# Recognizing a greasy, charge-flanked surface on a GIY-YIG nuclease family protein

The site on this GIY-YIG nuclease family protein, from an Acetobacteraceae bacterium, poses a mixed chemical problem. Its largely helical surface sets nonpolar side chains beside acidic ones, so a binder must bury the former without stranding the latter. Every structure and effect on binding described here is a computational prediction, never a measurement.

Target: MSEYVYFLKDAEKELMKIGISKEPLAEAKSLPVKIDLEASRVLPFPDKMMAEAVMEELVHFLKAFEHGENTGWYTTEAKDDLLGQAEQLGITVEPLLQ

Starting antibody Fv: VH: QVQLQESGPGLVKPSETLSLTCTVSGGSIKFAGFSRGWIRQPPGKGLEWIGSIFLFGRTTYNPSLKSRVTISVDTSKNQFSLKMNSMTAADTAVYYCARGELFRSDDDDDESVLAFAYWGQGTLVTVSS VL: QSALTQPPSVSGAPGQRVAISCTGSSANTGDGKSFHWYQQLPRTAPKLLIYGNSNRPSGVPDRFSGSQSGTSASLVITGLQPEDEADYFCQSVRRSDYISVFGTGTKVTVL

Computed backbone of the complex, before any changes:
Amino acid sequence: MSEYVYFLKDAEKELMKIGISKEPLAEAKSLPVKIDLEASRVLPFPDKMMAEAVMEELVHFLKAFEHGENTGWYTTEAKDDLLGQAEQLGITVEPLLQ
Amino acid sequence: QVQLQESGPGLVKPSETLSLTCTVSGGSIKFAGFSRGWIRQPPGKGLEWIGSIFLFGRTTYNPSLKSRVTISVDTSKNQFSLKMNSMTAADTAVYYCARGELFRSDDDDDESVLAFAYWGQGTLVTVSS
Amino acid sequence: QSALTQPPSVSGAPGQRVAISCTGSSANTGDGKSFHWYQQLPRTAPKLLIYGNSNRPSGVPDRFSGSQSGTSASLVITGLQPEDEADYFCQSVRRSDYISVFGTGTKVTVL
């Protein structure tokens, strides 16, 4: 069973929530804000330790885009470049909805 | 199979800046090299880590070299580079580029570890007046 | 922040056992105590030999083994072969910031 680093797009604002879950769709549905499921993406990893290592680097890169302190929300400015870099590095990017 | 190749000048004058490029080619890359690093070895001596650049651009440098070292990446060309300012004769060495990979450690920790799994052939840089 | 300390050389006859120590400090090795070993044959690039203290990459013979205790590590070669004549370097990687330190290196001579 995969661990996912998820990027959940807020449906109305240019914000995304980033985190780790085995059930990213359930995470999306549990949030108190409306999520654009079609625009949301996930990165699958074989275990939690791999997902956490990659997440650590993502958070470091996204520090300047943090929305609030330690909220897990970020502005979407770097999203496409970041996901493009991930694909160039061989990290799989999948839509949330399959 | 992943291959790394250093390129750049073999001779640098004292006080000038060294500029080396590592080109990465070949292979199917899954979780593509967690880090990309530079290591040098003076003739007849040991290995010295210079610095590394990580998946999304974070850099770490050997504290003794940090003030004059910059590592960068050009993802469109599958390249990463080393610039080292203010070269002296003490900087004469073989310079290696290397790719760091994450491994699962099954030993005692349940944690991933980072090791340099792939190395270039090395390029000798001589600093001479 | 100095290199990890290794003996400059060790030697053994074919078939014998040699051990290489690698001594660090908490400053070099941090909390994450991840030690790696590299073999460097003459005039070649280093090759990963042991990772994560004791794991062998595919293709590395089981006569090579690694261990760790505190801020120190050890590489053991049993059944020493002529092709094992090389330089051996340990490395530690600090988990908090991935700062890396190599050992001083050990030349293994096969008598």

H: and L: mark the antibody's heavy and light chains, each numbered sequentially; unprefixed residues belong to the target. Each mutant is compared with the parent sequence, the best so far, and its edits carry forward only if it does better.

## H:Phe103 to Tyr, H:Ser112 to Phe, L:Phe35 to Val

In CDR-H3, H:Ser112 grazes Met49, while neither phenylalanine holds a steady contact. The predicted effect on binding is favorable, and this mutant becomes the parent sequence.

H:Phe112 lies against Met49 and Ala53, H:Tyr103 brushes Met49, and L:Val35 makes no lasting contact. Elsewhere, H:Leu102 reaches Ala53 and L:Tyr98 hydrogen-bonds to Glu56, although H:Thr75 loses its bond to Gln88. Better burial of the nonpolar helix face plausibly helps, but no edit is isolated.

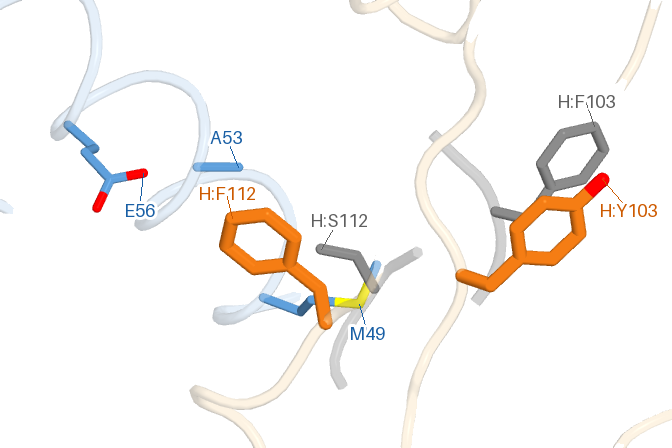
H:Ser112 to Phe and H:Phe103 to Tyr near Met49, Ala53 and Glu56, with old side chains gray, new ones orange and target residues blue. Here and below, any dashes link polar atoms that lie close in one sampled model; the text follows the consensus of the predictions, so the two can differ.

## H:Phe31 to Tyr, H:Asp107 to Pro, L:Tyr98 to Gly

H:Phe31 of CDR-H1 rests on Phe45 and Met50, L:Tyr98 bonds to Glu56, and H:Asp107 has no steady partner. Following these edits, the modelled complex is more stable, and all three enter the parent sequence.

H:Tyr31 keeps both contacts, adds Ile91 and forms a backbone-to-backbone hydrogen bond with Leu89. H:Phe34 shifts from Glu57 to Met50 and Val54, and H:Leu55 meets Glu57. Neither H:Pro107 nor L:Gly98 engages the target, so a snugger CDR-H1 may outweigh the lost Glu56 bond.

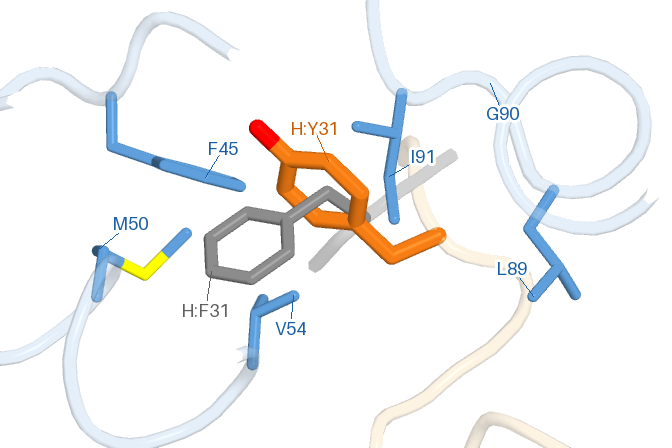
H:Phe31 to Tyr near Phe45, Met50, Leu89 and Ile91.

## H:Leu55 to Val, H:Arg58 to Lys, L:Arg95 to Asn

In CDR-H2, H:Leu55 contacts Val54, Glu57 and Leu89, while H:Arg58 pairs with Glu57 and leans on His60. L:Arg95 of CDR-L3 forms a salt bridge with Glu56. For this mutant, predicted binding deteriorates sharply.

No reliable bound structure emerges. Shortening all three side chains may compromise packing and charge pairing together.

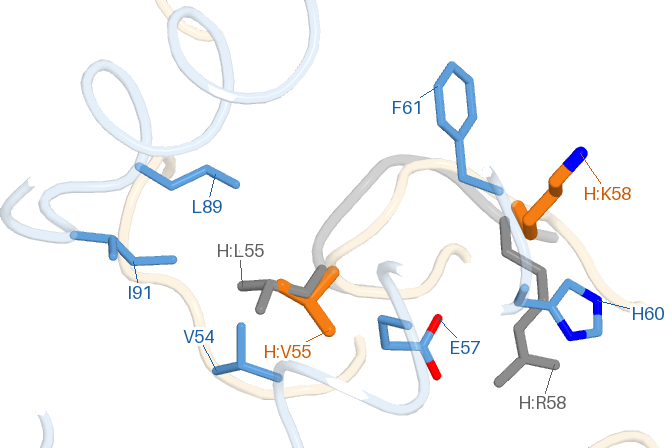
H:Leu55 to Val and H:Arg58 to Lys, overlaid on the parent pose near Val54, Glu57 and His60.

## H:Lys30 to Arg, H:Phe56 to Arg, H:Leu102 to Arg

H:Lys30 skims Leu89, Gly90 and Thr92. H:Phe56 nestles among Val54, Glu57, Leu58, Gln85, Ala86 and Leu89, and H:Leu102 covers Met49, Met50 and Ala53. Owing to these edits, the computed complex weakens greatly.

Its geometry is uncertain, but burying charges in two largely nonpolar patches is probably costly.

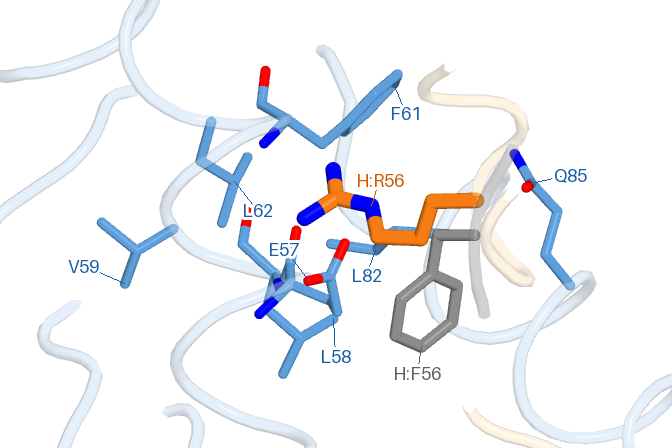
H:Phe56 to Arg, overlaid on the parent pose near Glu57, Leu58 and Leu82.

## H:Lys30 to Thr, H:Phe56 to Lys, L:Arg95 to Tyr

These edits replace the light contact beside Gly90, the ring against Leu58 and Leu89, and Glu56's salt-bridge partner. The predicted effect is strongly unfavorable.

No dependable pose results. Lysine presumably imitates a buried ring poorly, and tyrosine offers Glu56 no countercharge.

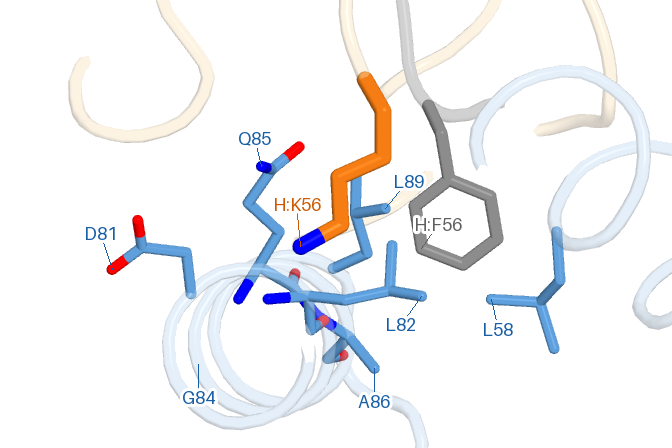
H:Phe56 to Lys, overlaid on the parent pose near Leu58, Ala86 and Leu89.

## H:Leu55 to Trp, H:Phe112 to Leu, L:Arg95 to Gly

H:Leu55 sits against Val54 and Leu89, H:Phe112 covers Met49 and Ala53, and L:Arg95 pairs with Glu56. Following the edits, the complex is predicted to be far less stable.

The antibody cannot be placed confidently. Tryptophan may crowd its site, while leucine offers less surface and glycine cannot form the salt bridge.

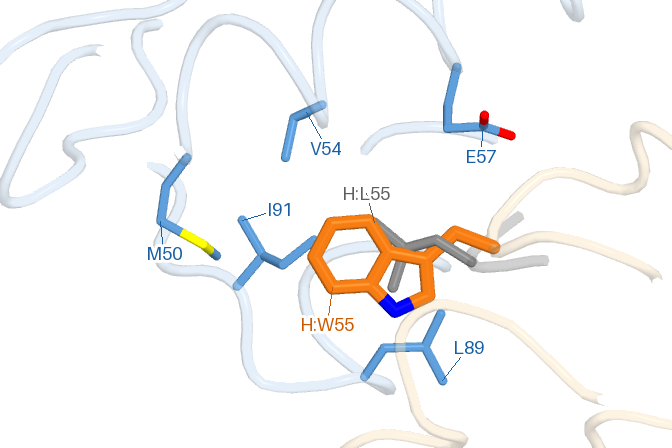
H:Leu55 to Trp near Val54, Glu57 and Leu89.

## H:Ala32 to Phe, H:Arg58 to His, H:Phe112 to Tyr

H:Ala32 grazes Leu89, H:Arg58 bridges to Glu57, and H:Phe112 lies on Met49 and Ala53. For this mutant, modelled binding deteriorates greatly.

H:Phe32 still only grazes Leu89, and H:Tyr112 adds a hydrogen bond to Glu56. H:His58 touches His60 and Phe61 but offers Glu57 only a hydrogen bond. Losing that charge pair, along with H:Tyr31's backbone bond, may outweigh the gains.

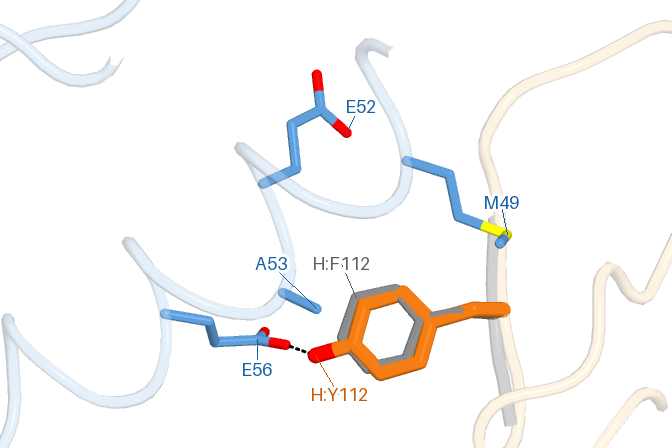
H:Phe112 to Tyr near Met49, Ala53 and Glu56.

## H:Ala32 to Glu, H:Tyr103 to Phe, H:Phe112 to Lys

H:Ala32 and H:Tyr103 lightly touch Leu89 and Met49 respectively, while H:Phe112 covers Met49 and Ala53. Owing to these edits, the predicted complex weakens.

H:Glu32 loses contact, and H:Phe103 still brushes Met49. H:Lys112 keeps the ring's partners and pairs with Glu56, but L:Arg95 loses that bridge and H:Leu102 leaves Ala53. One salt bridge apparently just replaces another, at a cost in packing.

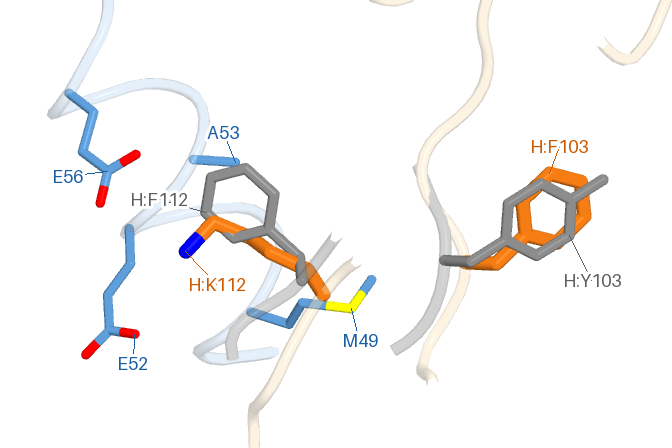
H:Phe112 to Lys and H:Tyr103 to Phe near Met49, Ala53 and Glu56.

## H:Leu55 to Arg, H:Phe56 to Tyr, H:Asp110 to Thr

H:Leu55 and H:Phe56 share Val54, Glu57 and Leu89, while H:Asp110 rests against Lys48 and Met49. The computed effect on binding is very unfavorable.

No trustworthy arrangement is found. A charge and a hydroxyl may be hard to bury here, though the threonine could also contribute.

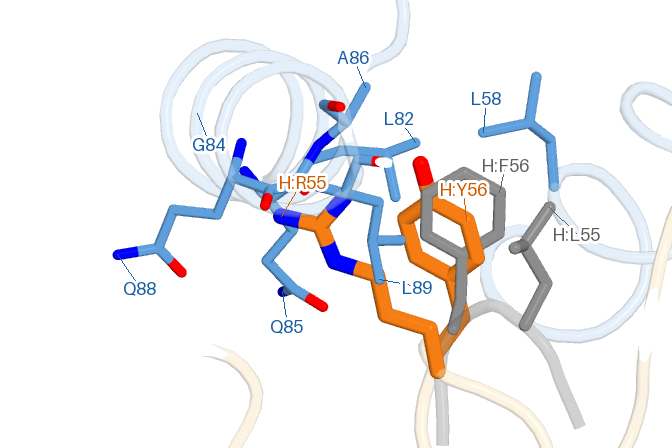
H:Phe56 to Tyr and H:Leu55 to Arg, overlaid on the parent pose near Leu58, Ala86 and Leu89.

## H:Phe34 to Met, H:Phe54 to Ile, H:Phe112 to Tyr

H:Phe34 covers Met50, Ala53 and Val54, H:Phe54 lies against Glu57, and H:Phe112 meets Met49 and Ala53. Following these edits, the modelled complex is much less stable.

The pose is unresolved. Removing two rings may spoil the fit along the helix, even though their replacements are nonpolar.

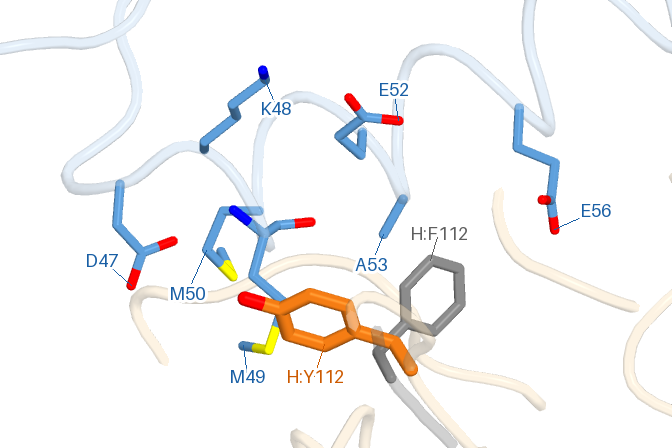
H:Phe112 to Tyr, overlaid on the parent pose near Met49, Ala53 and Glu56.

## H:Lys30 to His, H:Phe54 to Arg, H:Phe112 to Tyr

The lysine skims the Gly90 loop, H:Phe54 touches Glu57, and H:Phe112 covers Met49 and Ala53. For this mutant, binding is expected to deteriorate.

H:His30 brushes only Gly90, H:Arg54 pairs with Glu57, and H:Tyr112 bonds to Glu56. However, H:Tyr31's backbone bond and H:Leu55's Glu57 contact disappear, suggesting that the new polar links do not repay a disturbed fit.

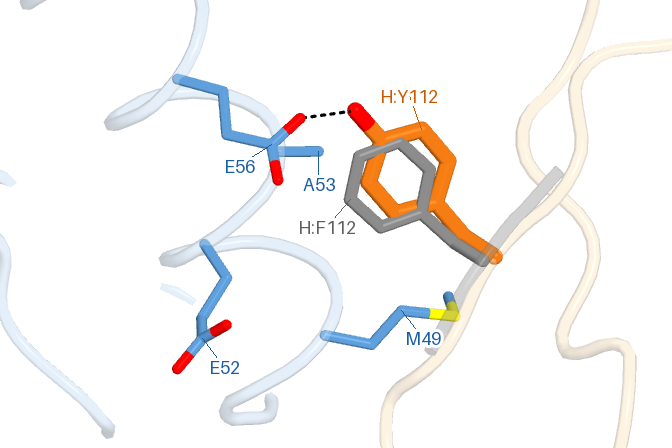
H:Phe112 to Tyr beside Met49, Glu52, Ala53 and Glu56.

## H:Lys30 to Arg, H:Pro107 to Asp, H:Phe112 to Ser

H:Lys30 grazes the Gly90 loop, H:Pro107 has no steady contact, and H:Phe112 spans Met49 and Ala53. Owing to these edits, the computed complex weakens.

H:Arg30 remains marginal, H:Asp107 finds no partner, and H:Ser112 reaches only Met49. The contacts of H:Phe34 with Met50, H:Asp110 with Met49 and L:Arg95 with Glu56 also lapse. The large ring may help seat its neighbors.

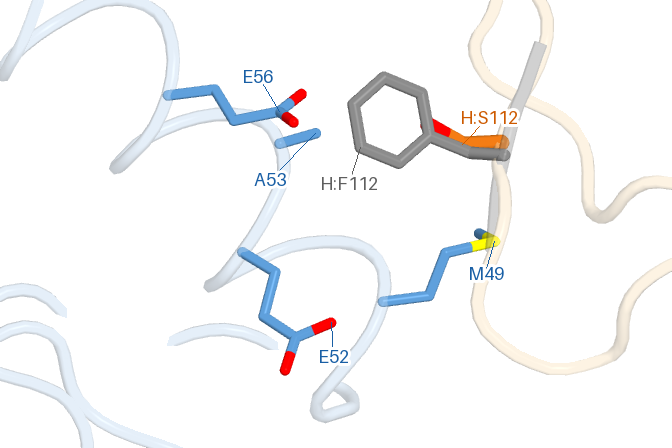
H:Phe112 to Ser near Met49, Ala53 and Glu56.

## H:Lys30 to Arg, H:Ala32 to Val, L:Arg95 to Lys

H:Lys30 and H:Ala32 both brush Leu89, while L:Arg95 bridges to Glu56. The predicted effect is markedly unfavorable.

H:Arg30 settles on Gly90 and H:Val32 still grazes Leu89, but L:Lys95 holds no contact and H:Tyr31 leaves Phe45. Positive charge alone seems insufficient at L:95, where arginine's reach may matter.

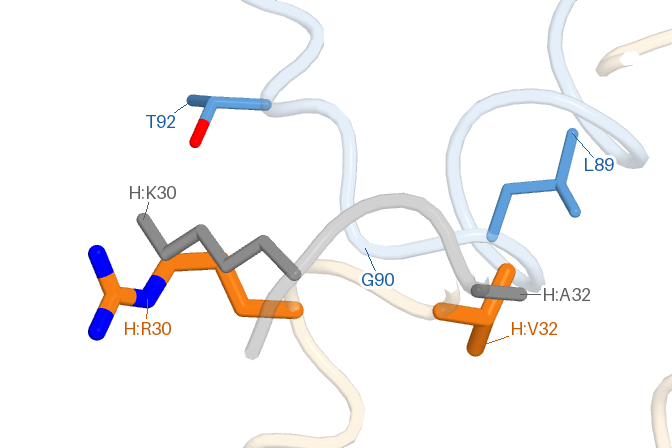
H:Lys30 to Arg and H:Ala32 to Val near Leu89, Gly90 and Thr92.

## H:Lys30 to Tyr, H:Arg58 to Leu, H:Asp110 to Thr

H:Lys30 skims the Gly90 loop, H:Arg58 engages Glu57 and His60, and H:Asp110 meets Lys48 and Met49. Following these edits, the predicted complex is far less stable.

H:Tyr30 disengages and H:Thr110 merely brushes Glu52. H:Leu58 contacts Glu57, His60 and Phe61, with a backbone hydrogen bond but no salt bridge. H:Phe56 gains contacts while H:Tyr31 loses Met50, Ile91 and its backbone bond, suggesting a shifted, poorer fit.

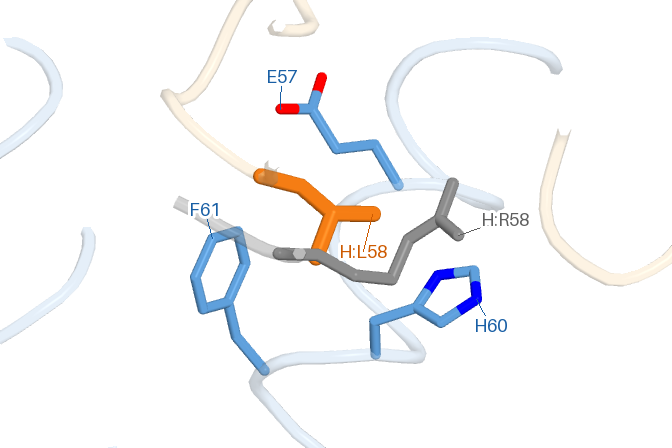
H:Arg58 to Leu near Glu57, His60 and Phe61.

## H:Phe54 to Lys, H:Phe56 to Leu, H:Glu111 to Ile

H:Phe54 touches Glu57, H:Phe56 sits between the helices bearing Leu58 and Leu89, and H:Glu111 grazes Met49. For this mutant, computed binding deteriorates steeply.

H:Lys54 pairs with Glu57 and H:Ile111 loses contact. H:Leu56 gains Ile91 and a backbone bond to Gln85 but gives up Val54 and Leu89, while H:Tyr31 loses Met50 and its backbone bond. Leucine probably fills this hollow less well than phenylalanine.

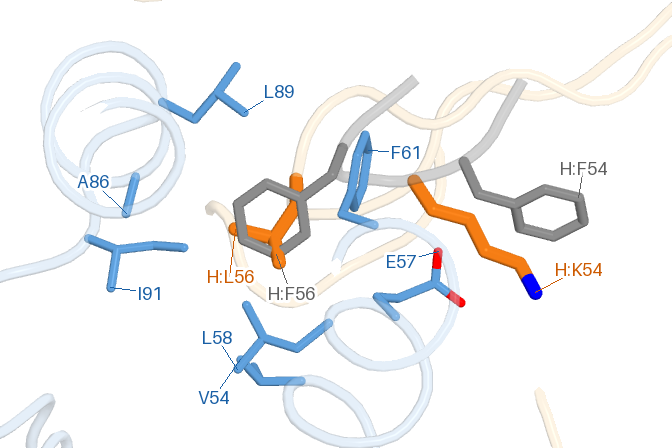
H:Phe56 to Leu and H:Phe54 to Lys near Val54, Glu57, Leu58 and Leu89.

## H:Lys30 to Ile, H:Phe54 to His, H:Phe112 to Tyr

H:Lys30 borders the Gly90 loop, H:Phe54 rests on Glu57, and H:Phe112 covers Met49 and Ala53. Owing to these edits, the modelled complex weakens.

H:Ile30 brushes Leu89 and Gly90, H:His54 keeps Glu57, and H:Tyr112 again adds a bond to Glu56. These contacts do not explain the decline.

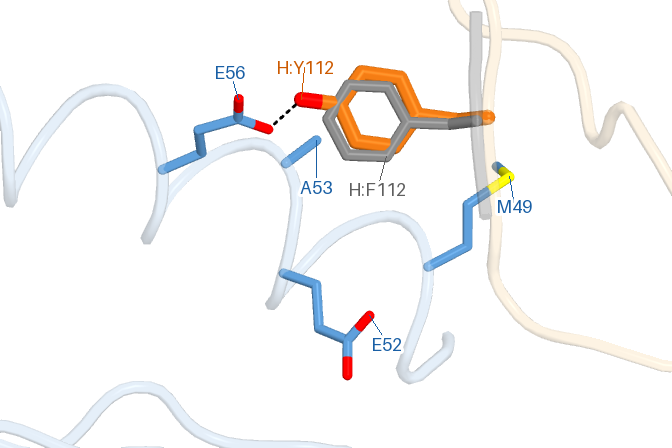
H:Phe112 to Tyr next to Met49, Ala53 and Glu56.

## The best design and what the target wants

The second mutant is the best overall, with a confidently modelled interface and far better predicted binding than the start. It carries H:Tyr31, H:Tyr103, H:Pro107, H:Phe112, L:Val35 and L:Gly98.

Final sequence: VH: QVQLQESGPGLVKPSETLSLTCTVSGGSIKYAGFSRGWIRQPPGKGLEWIGSIFLFGRTTYNPSLKSRVTISVDTSKNQFSLKMNSMTAADTAVYYCARGELYRSDPDDDEFVLAFAYWGQGTLVTVSS VL: QSALTQPPSVSGAPGQRVAISCTGSSANTGDGKSVHWYQQLPRTAPKLLIYGNSNRPSGVPDRFSGSQSGTSASLVITGLQPEDEADYFCQSVRRSDGISVFGTGTKVTVL

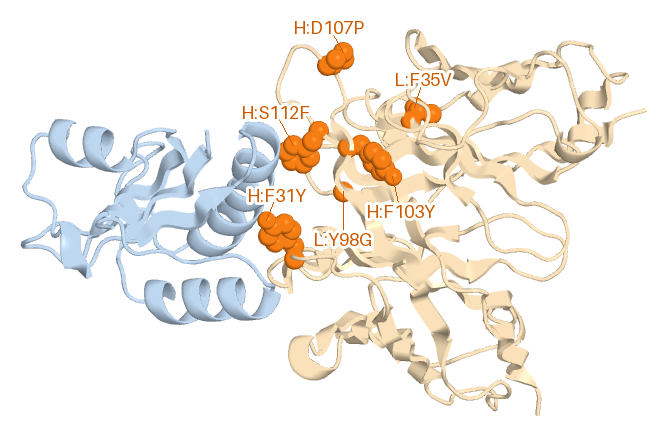
The whole final complex, with the target pale blue, the antibody pale orange and side chains that differ from the start as orange spheres.

Because the edits come in threes, preferences at single positions remain inferences. The predictions favor a broad nonpolar core: H:Tyr31 over Phe45, Met50 and Ile91, with its backbone bonded to Leu89; H:Phe34, H:Leu102 and H:Phe112 along Met49, Met50, Ala53 and Val54; and H:Leu55 and H:Phe56 between the helices, with H:Phe54 against Glu57.

Around this core, they favor arginines facing the acids: H:Arg58 at Glu57, L:Arg95 at Glu56 and H:Arg104 at Asp47, although that last pair is never varied. H:Asp110 lies beside Lys48 and Met49. The predictions argue against putting charge into the core, shrinking its rings, replacing the paired arginines even with lysine, or adding polar bonds at the expense of established packing.